Designing a minibinder against a Cytophagales ferredoxin

The target was a ferredoxin from Cytophagales, possibly a single domain of the protein. Its site spanned the N-terminal region, a group of strands with their adjoining loops, and a stretch near the C-terminus.

Target sequence: MGKDLTKVDKVILMCSGYTCTKKGSEEHILALRACIKDNALEDKVHTIKTLCMGQCESGPTLQVYPEGIWYKEMTIERAKSVITSHVMKGQLLDNILFKEGDAVMHPAEDLSSKTKK

Starting binder, a 67-residue helical minibinder: SRYERILRILETGEPSREQLVEIARQLMEAARRKRRPAPYQLVRHLLIDEQADPAALVVIARPLEKS

Folding the sequences together gives this model.
Amino acid sequence: MGKDLTKVDKVILMCSGYTCTKKGSEEHILALRACIKDNALEDKVHTIKTLCMGQCESGPTLQVYPEGIWYKEMTIERAKSVITSHVMKGQLLDNILFKEGDAVMHPAEDLSSKTKK
Amino acid sequence: SRYERILRILETGEPSREQLVEIARQLMEAARRKRRPAPYQLVRHLLIDEQADPAALVVIARPLEKS
């Protein structure tokens, strides 16, 4: 049974770095994935566990794309709400760290990891 | 269009890991050129973690095509 990538609508990045794990990220990650399954969203919502990228003070963090919404201080209940409210109803939660318009591209650091720009 | 080729490769072409990394770099540069920080940050993160996943790249490529 192959995954049909034409059906994928959203990608959720879930921080599983050391600091976020110490703050309980594994529990809300399991709750999020169970909620996706319980709502039959496995074909539409793709999830990825990631290392922390410098937002650990606001952790546990979770990011939703393509919107580019970063959520802070995730809990089991907020993880369920990401699915039932944000993904299913388009209603954002109140624990936003930042959105695409607030995000900063890091040209100096990022350029050092590419061939050129 | 280049995005249509990228989507076709991602959705049906079973790209190699090297092709996924190349596509990811192209999408990252496109996001920077179009001043789209969210897709830029996603692809940058995927490259750093070596998780250039086809599903994640598809989700990024679609809105970049439209902008």

All structures and binding effects described here were computed, and none has been checked by experiment. Each design was made from the best one so far, called the reference, and compared with it.

At the start, the binder's third helix lay across the site. Its Pro37 touched target Glu100, Ala103 and Met105, Ala38 met target Tyr65 and Glu100, and Leu42 rested on target Leu13 and Tyr65. Nearby, binder Arg36 formed a salt bridge with target Glu100. In the fourth helix, Val59 sat against target Val8, Lys10, Val11, Tyr65 and Pro66, while Arg62 hydrogen-bonded to the target backbone at Leu5, Thr6 and Val8.

The first design, E14R with A38S, underperformed badly in silico. Binder position 14 made no lasting contact either way. Ser38 only grazed target Tyr65 and Glu100, where alanine had fitted, and the binder shifted, losing Arg36's salt bridge. A hydroxyl may suit this spot less than a plain methyl group.

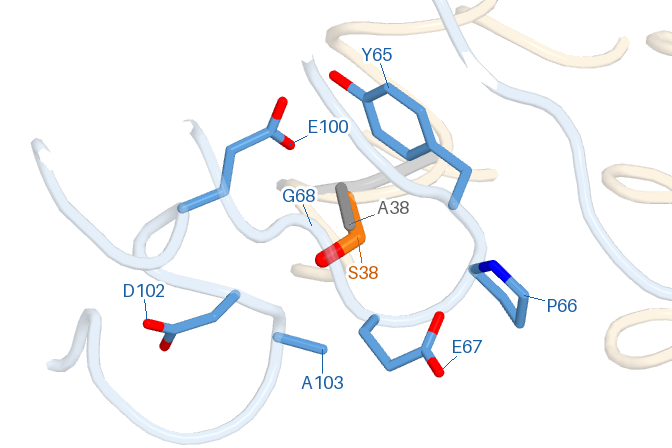
A38S near target Tyr65 and Glu100, with the old side chain gray, the new one orange and target residues blue. The close-ups each come from a single predicted structure, whose polar contacts are dashed; a bond that most other predictions lack is treated as absent in the text.

Combining E11I, A31L, R32V and A55S was predicted to diminish binding sharply. No reliable placement emerged, leaving the cause unclear. In the reference, binder Glu11, Arg32 and Ala55 had touched target Thr6, Met105 and His46, respectively, so widely separated contacts were altered together.

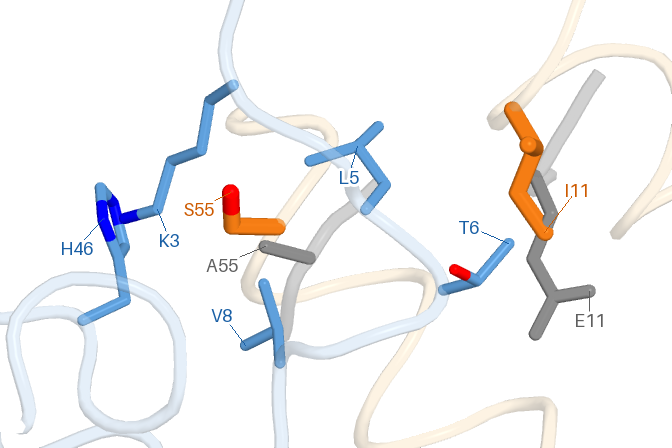
A55S and E11I with target Leu5, Thr6 and His46.

A38N with R44H also fell far below the reference in silico, and its binding mode was uncertain. Asparagine brought a larger, polar group to the position facing target Tyr65. Histidine, shorter than arginine and mostly neutral, would be unlikely to preserve the salt bridge to target Glu109.

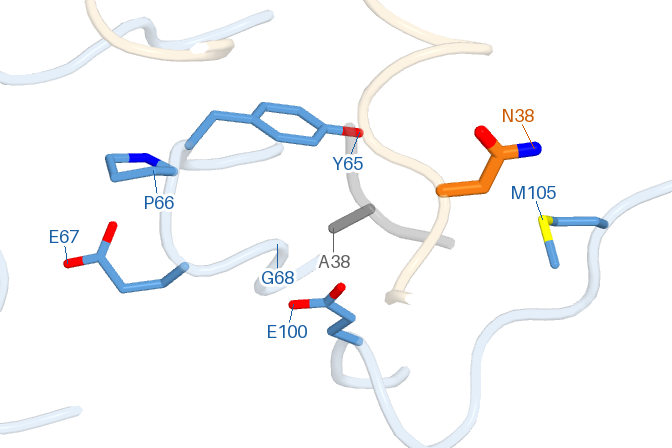
A38N, overlaid on the reference pose, near target Tyr65 and Glu100.

A31Q, P37L, A38G and Y40R together brought a large predicted loss. The binder could not be positioned with confidence. Its Pro37 and Tyr40 had both covered target Met105, a nonpolar surface that arginine may suit poorly, and glycine removed the methyl group beside target Tyr65.

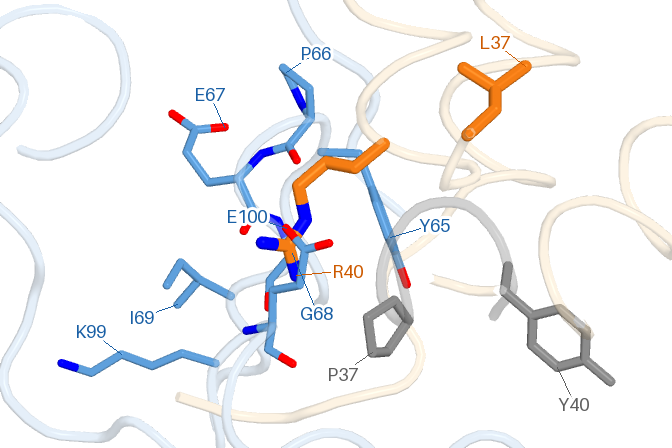
Y40R and P37L, overlaid on the reference pose, with target Tyr65, Pro66 and Glu100.

The design carrying A31M, P37N, L42V and Q51L underperformed in silico. In a shifted pose, binder Asn37 and Val42 held none of their predecessors' contacts, and Met31 only brushed the target. Leu51 found target Leu13 but could not reproduce glutamine's hydrogen bond to the backbone of target Lys49.

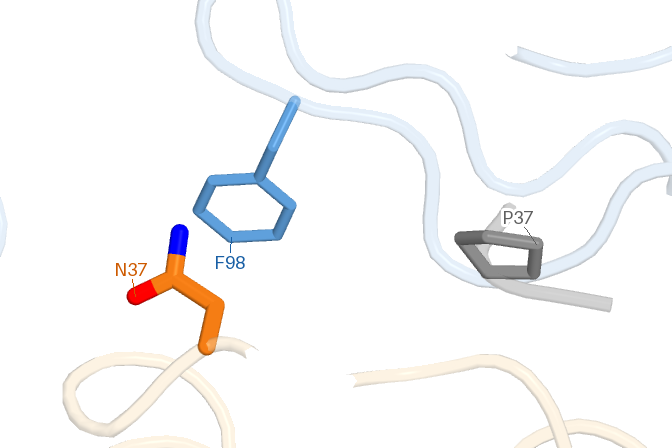
P37N near target Phe98, with the old binder overlaid on the new pose.

L10Y, P37L, L42W and L46M were predicted to weaken binding greatly, and gave no dependable model. Binder Leu10 and Leu46 had been peripheral, whereas Leu42 lay against target Leu13 and Tyr65. Tryptophan may have been too bulky there, though its effect was not isolated.

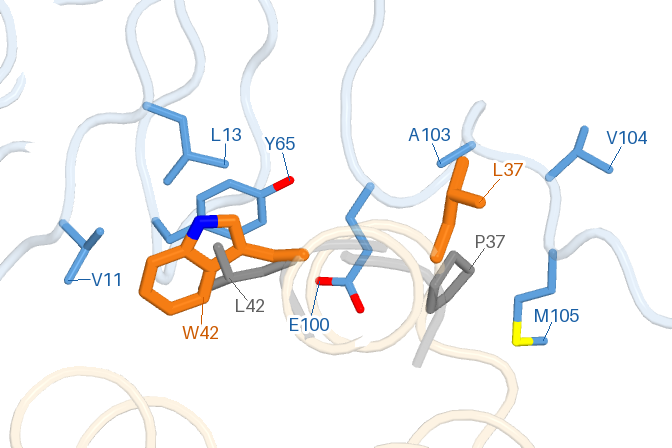
L42W and P37L, overlaid on the reference pose, with target Leu13, Tyr65 and Met105.

Pairing E14R with Q41Y diminished predicted binding. Binder Gln41 had hydrogen-bonded to the backbone of target Val104. Tyrosine instead met target Trp70, Phe98 and Glu100, while Arg14 stayed unengaged. The binder moved and lost Arg36's salt bridge and Pro37's contacts with target Glu100 and Ala103, which perhaps outweighed the new aromatic packing.

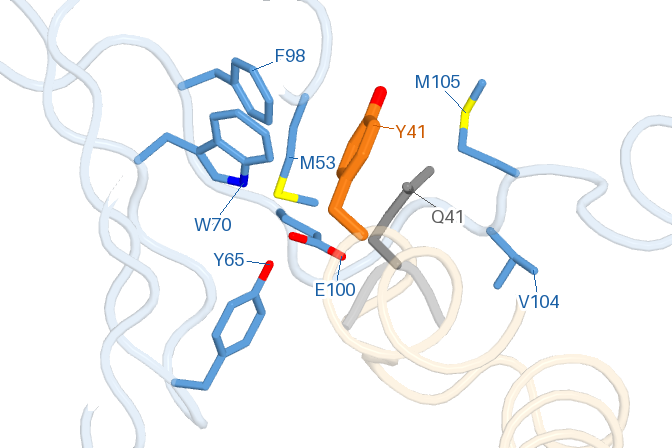
Q41Y with target Trp70, Phe98 and Glu100.

P37Y with P39L outperformed the starting design in silico. Binder Tyr37 kept proline's contact with target Met105, extended to His106 and Pro107, and hydrogen-bonded through its backbone to Glu100. Leu39 reached target Pro66, where proline had made little contact with anything. Binder Tyr40 moved onto target Pro107, and Gln41 now bonded to the backbone of target Met105. Broader nonpolar coverage plausibly helped, as might freeing backbone amides that proline lacks. Both replacements entered the reference.

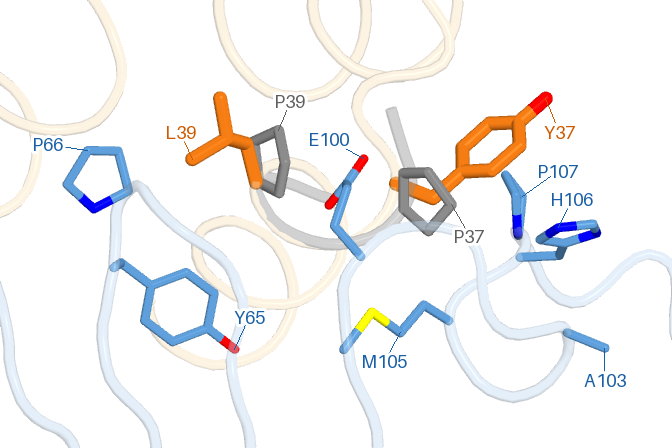
P37Y and P39L with target Pro66, Met105, His106 and Pro107.

On this new reference, L42Y with H45N caused a steep predicted decline and left the pose unresolved. Binder Leu42 had fitted against target Leu13 and Tyr65, and His45 against target Met53. A larger, hydroxyl-bearing ring and a smaller amide may each have matched these hydrophobic neighbors less well.

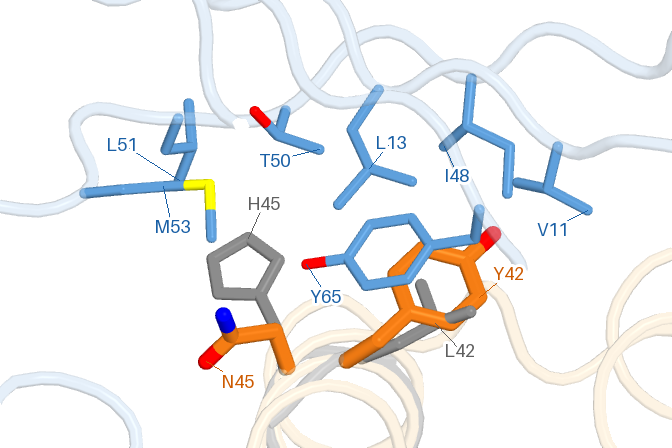
L42Y and H45N, overlaid on the reference pose, with target Leu13, Met53 and Tyr65.

E14R and Q41Y, now tried alongside Tyr37 and Leu39, again underperformed in silico. Neither new side chain engaged the target steadily. Binder Gln41's hydrogen bond and packing with target Met105 disappeared, as did Tyr37's contact with that methionine, and contacts gained elsewhere apparently did not compensate.

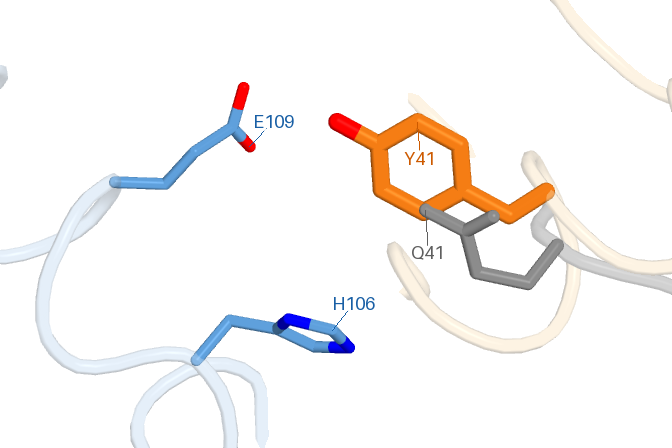
Q41Y near target His106 and Glu109, with the old binder overlaid on the new pose.

E11D, R36K, Y40A and D49M were predicted to diminish binding substantially. Binder Lys36 gained contact with target Glu100, and Met49 with target Thr50 and Leu51. However, Ala40 no longer reached target Pro107, and the shorter Asp11 merely skimmed target Leu5, where glutamate had lain against Leu5 and Thr6. The trimmed side chains may have cost more than the others added.

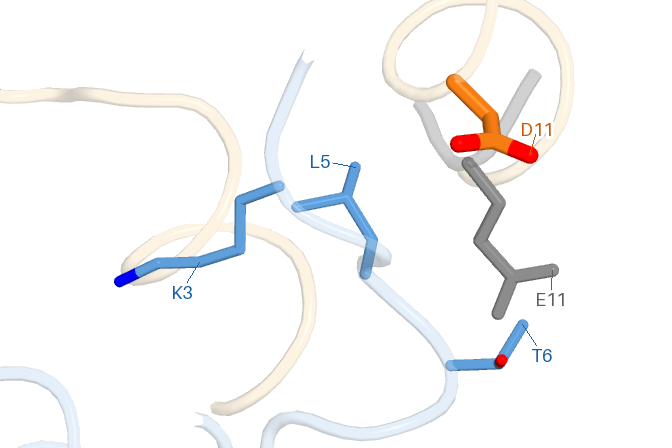
E11D with target Lys3, Leu5 and Thr6.

With Q41M and Q51Y, predicted binding dropped markedly. Binder Met41 touched target Pro107 but gave up the hydrogen bond to target Met105. Tyr51 found no stable partner in place of the backbone of target Lys49. Binder Tyr37 also lost its hold on target Glu100 and His106, so the damage may have spread beyond the replaced glutamines.

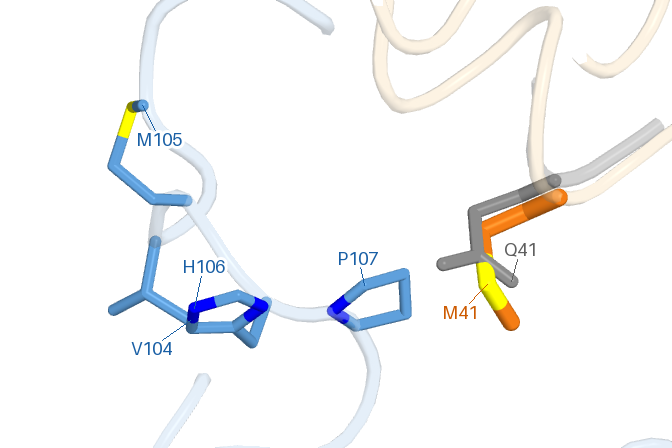
Q41M with target Met105 and Pro107.

A design with M28R, A38S, L39R and P54L underperformed severely in silico, without a trustworthy pose. Binder Met28 and Pro54 had contributed little direct contact. Ala38, though, had nestled against target Gly68, Glu100 and Met105, and Leu39 against target Pro66, spots where polar replacements may have been unwelcome.

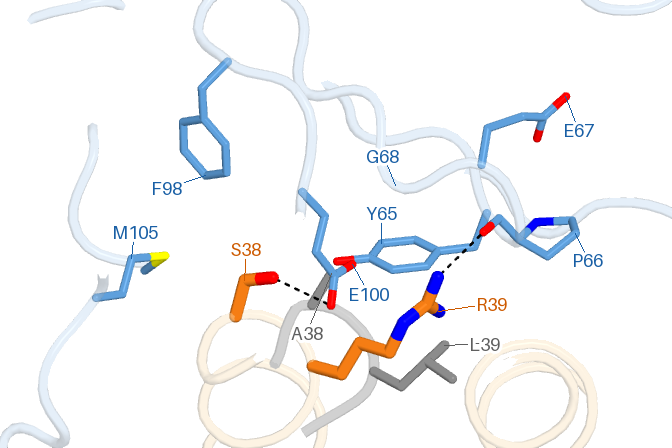
A38S and L39R with target Pro66, Gly68, Glu100 and Met105.

R36Y with R62S likewise produced a large predicted loss and no convincing complex. Binder Arg36 had only lightly contacted the target in this reference, while Arg62 bonded to the backbone of target Leu5, Thr6 and Val8. Serine is too short to span those groups, which makes it the likelier cause.

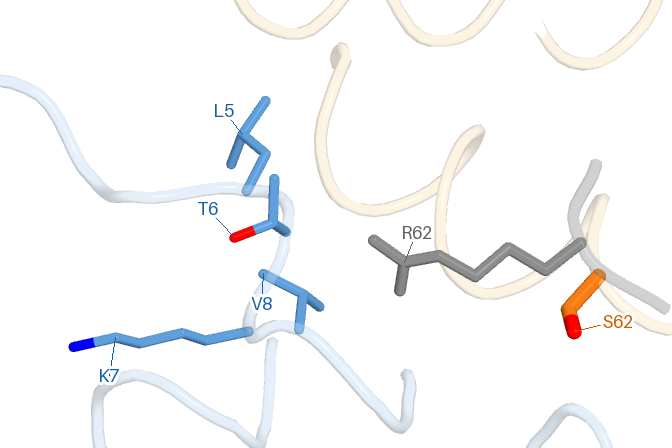
R62S, overlaid on the reference pose, with target Leu5, Thr6 and Val8.

The combination of Q41Y, I48E, D49Q and E65A was predicted to boost binding. Binder Tyr41 traded glutamine's hydrogen bond for packing against target Met105 and Pro107, good partners for an aromatic ring. Gln49, longer than aspartate and uncharged, settled on target Leu51. Binder His45 and Gln51 gained hydrogen bonds to target Thr50, although Tyr37 lost its bond to target Glu100. Positions 48 and 65 stayed out of contact. All these replacements were carried forward. Since Q41Y had fared worse when paired with E14R, its value seemed to depend on its companions, and it cannot take the credit alone.

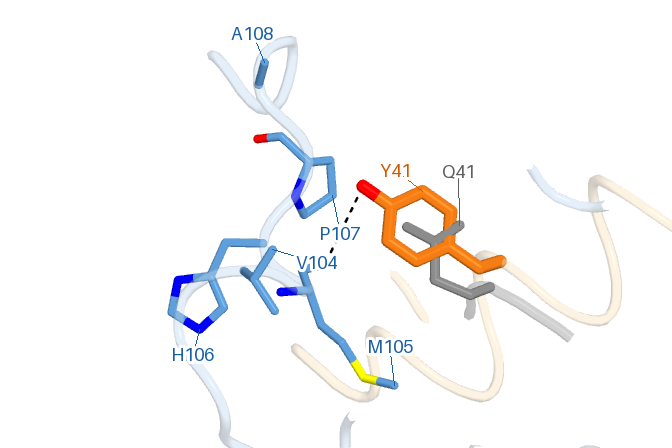
Q41Y with target Met105, His106 and Pro107.

Against this updated reference, E11N, E14D, R35A and Q49K underperformed by a wide margin in silico. Binder Asn11 only grazed target Leu5 and Thr6, Lys49 left target Leu51, and Asp14 and Ala35 lost faint contacts. Binder Tyr41 also came off target Pro107, suggesting that the interface loosened in several places.

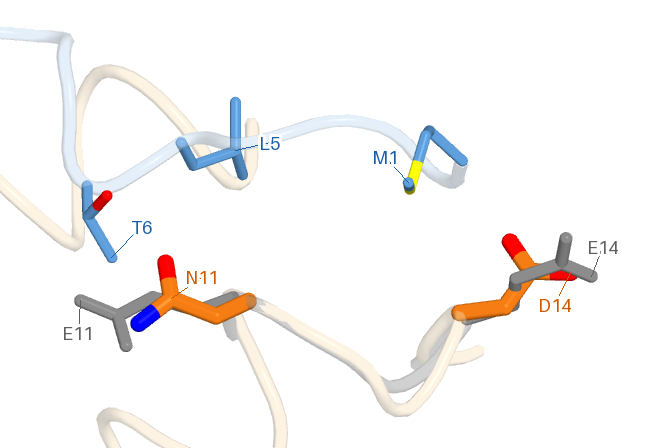
E11N and E14D with target Met1, Leu5 and Thr6.

R36K, Y41F, Q51M and A56Y were predicted to diminish binding heavily, and the pose was too uncertain to interpret. The first two were conservative, though binder Arg36 had formed a salt bridge with target Glu100. Met51 could not replicate glutamine's hydrogen bonds to target Lys49 and Thr50, and Tyr56 added considerable bulk near target Val11, His46 and Ile48.

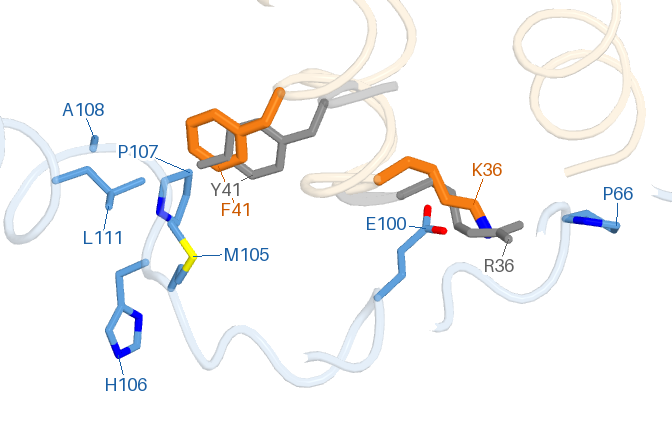
Y41F and R36K with target Glu100, Met105 and Pro107.

Y41N with A56P fell far short of the reference in silico. Binder Asn41 left target Met105 and Pro107 to hydrogen-bond with Glu100, while Pro56 pressed more closely than alanine on target Val11, His46 and Ile48. The pose shifted and Arg36's salt bridge broke, so the new contacts seem to have displaced more useful ones.

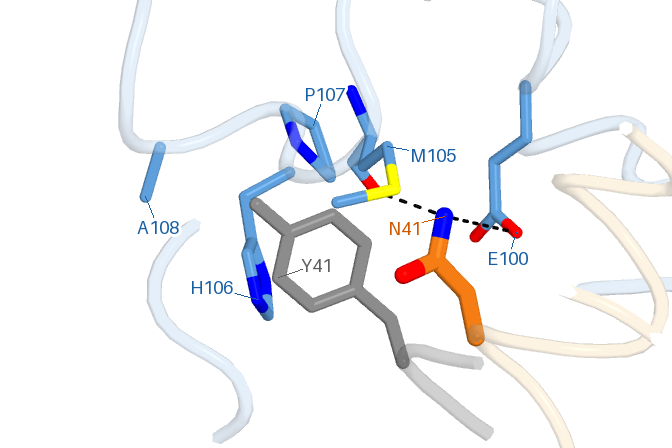
Y41N with target Glu100, Met105 and Pro107.

The best design overall carried P37Y, P39L, Q41Y, I48E, D49Q and E65A. It far outperformed the start in silico, and its interface was modeled with confidence.

Final binder sequence: SRYERILRILETGEPSREQLVEIARQLMEAARRKRRYALYYLVRHLLEQEQADPAALVVIARPLAKS

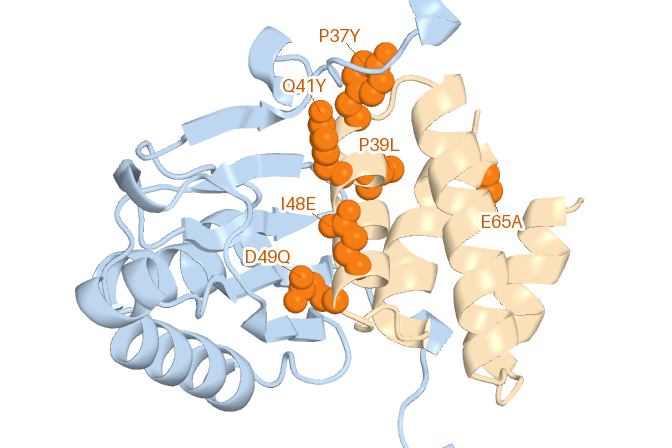
The final complex, with the target pale blue, the binder pale orange and side chains that differ from the start as orange spheres.

For this target, the predictions favored aromatic coverage of its Met105 to Pro107 stretch, supplied by tyrosines at binder positions 37, 40 and 41. They favored a small, nonpolar Ala38 beside target Gly68 and Glu100, a medium-sized Leu42 on target Leu13 and Tyr65, and Val59 against target Val8, Val11 and Pro66. Leu39 was retained, though its contact with target Pro66 was not prominent in the final model.

The favored polar anchors were binder Arg36 for target Glu100, His45 and Gln51 for target Thr50 and the Lys49 backbone, Asp53 for target His46, and Arg62 for the N-terminal backbone. Binder Glu11 and Gln49 had the length to lie against target Leu5 and Leu51, respectively.

The predictions argued against polar residues or glycine at binder position 38, resizing Leu42, shortening Glu11 or Arg62, and removing the amide of Gln51. New contacts that came with a shifted pose also fared poorly. Because every design combined several replacements, these preferences remain inferences about individual positions.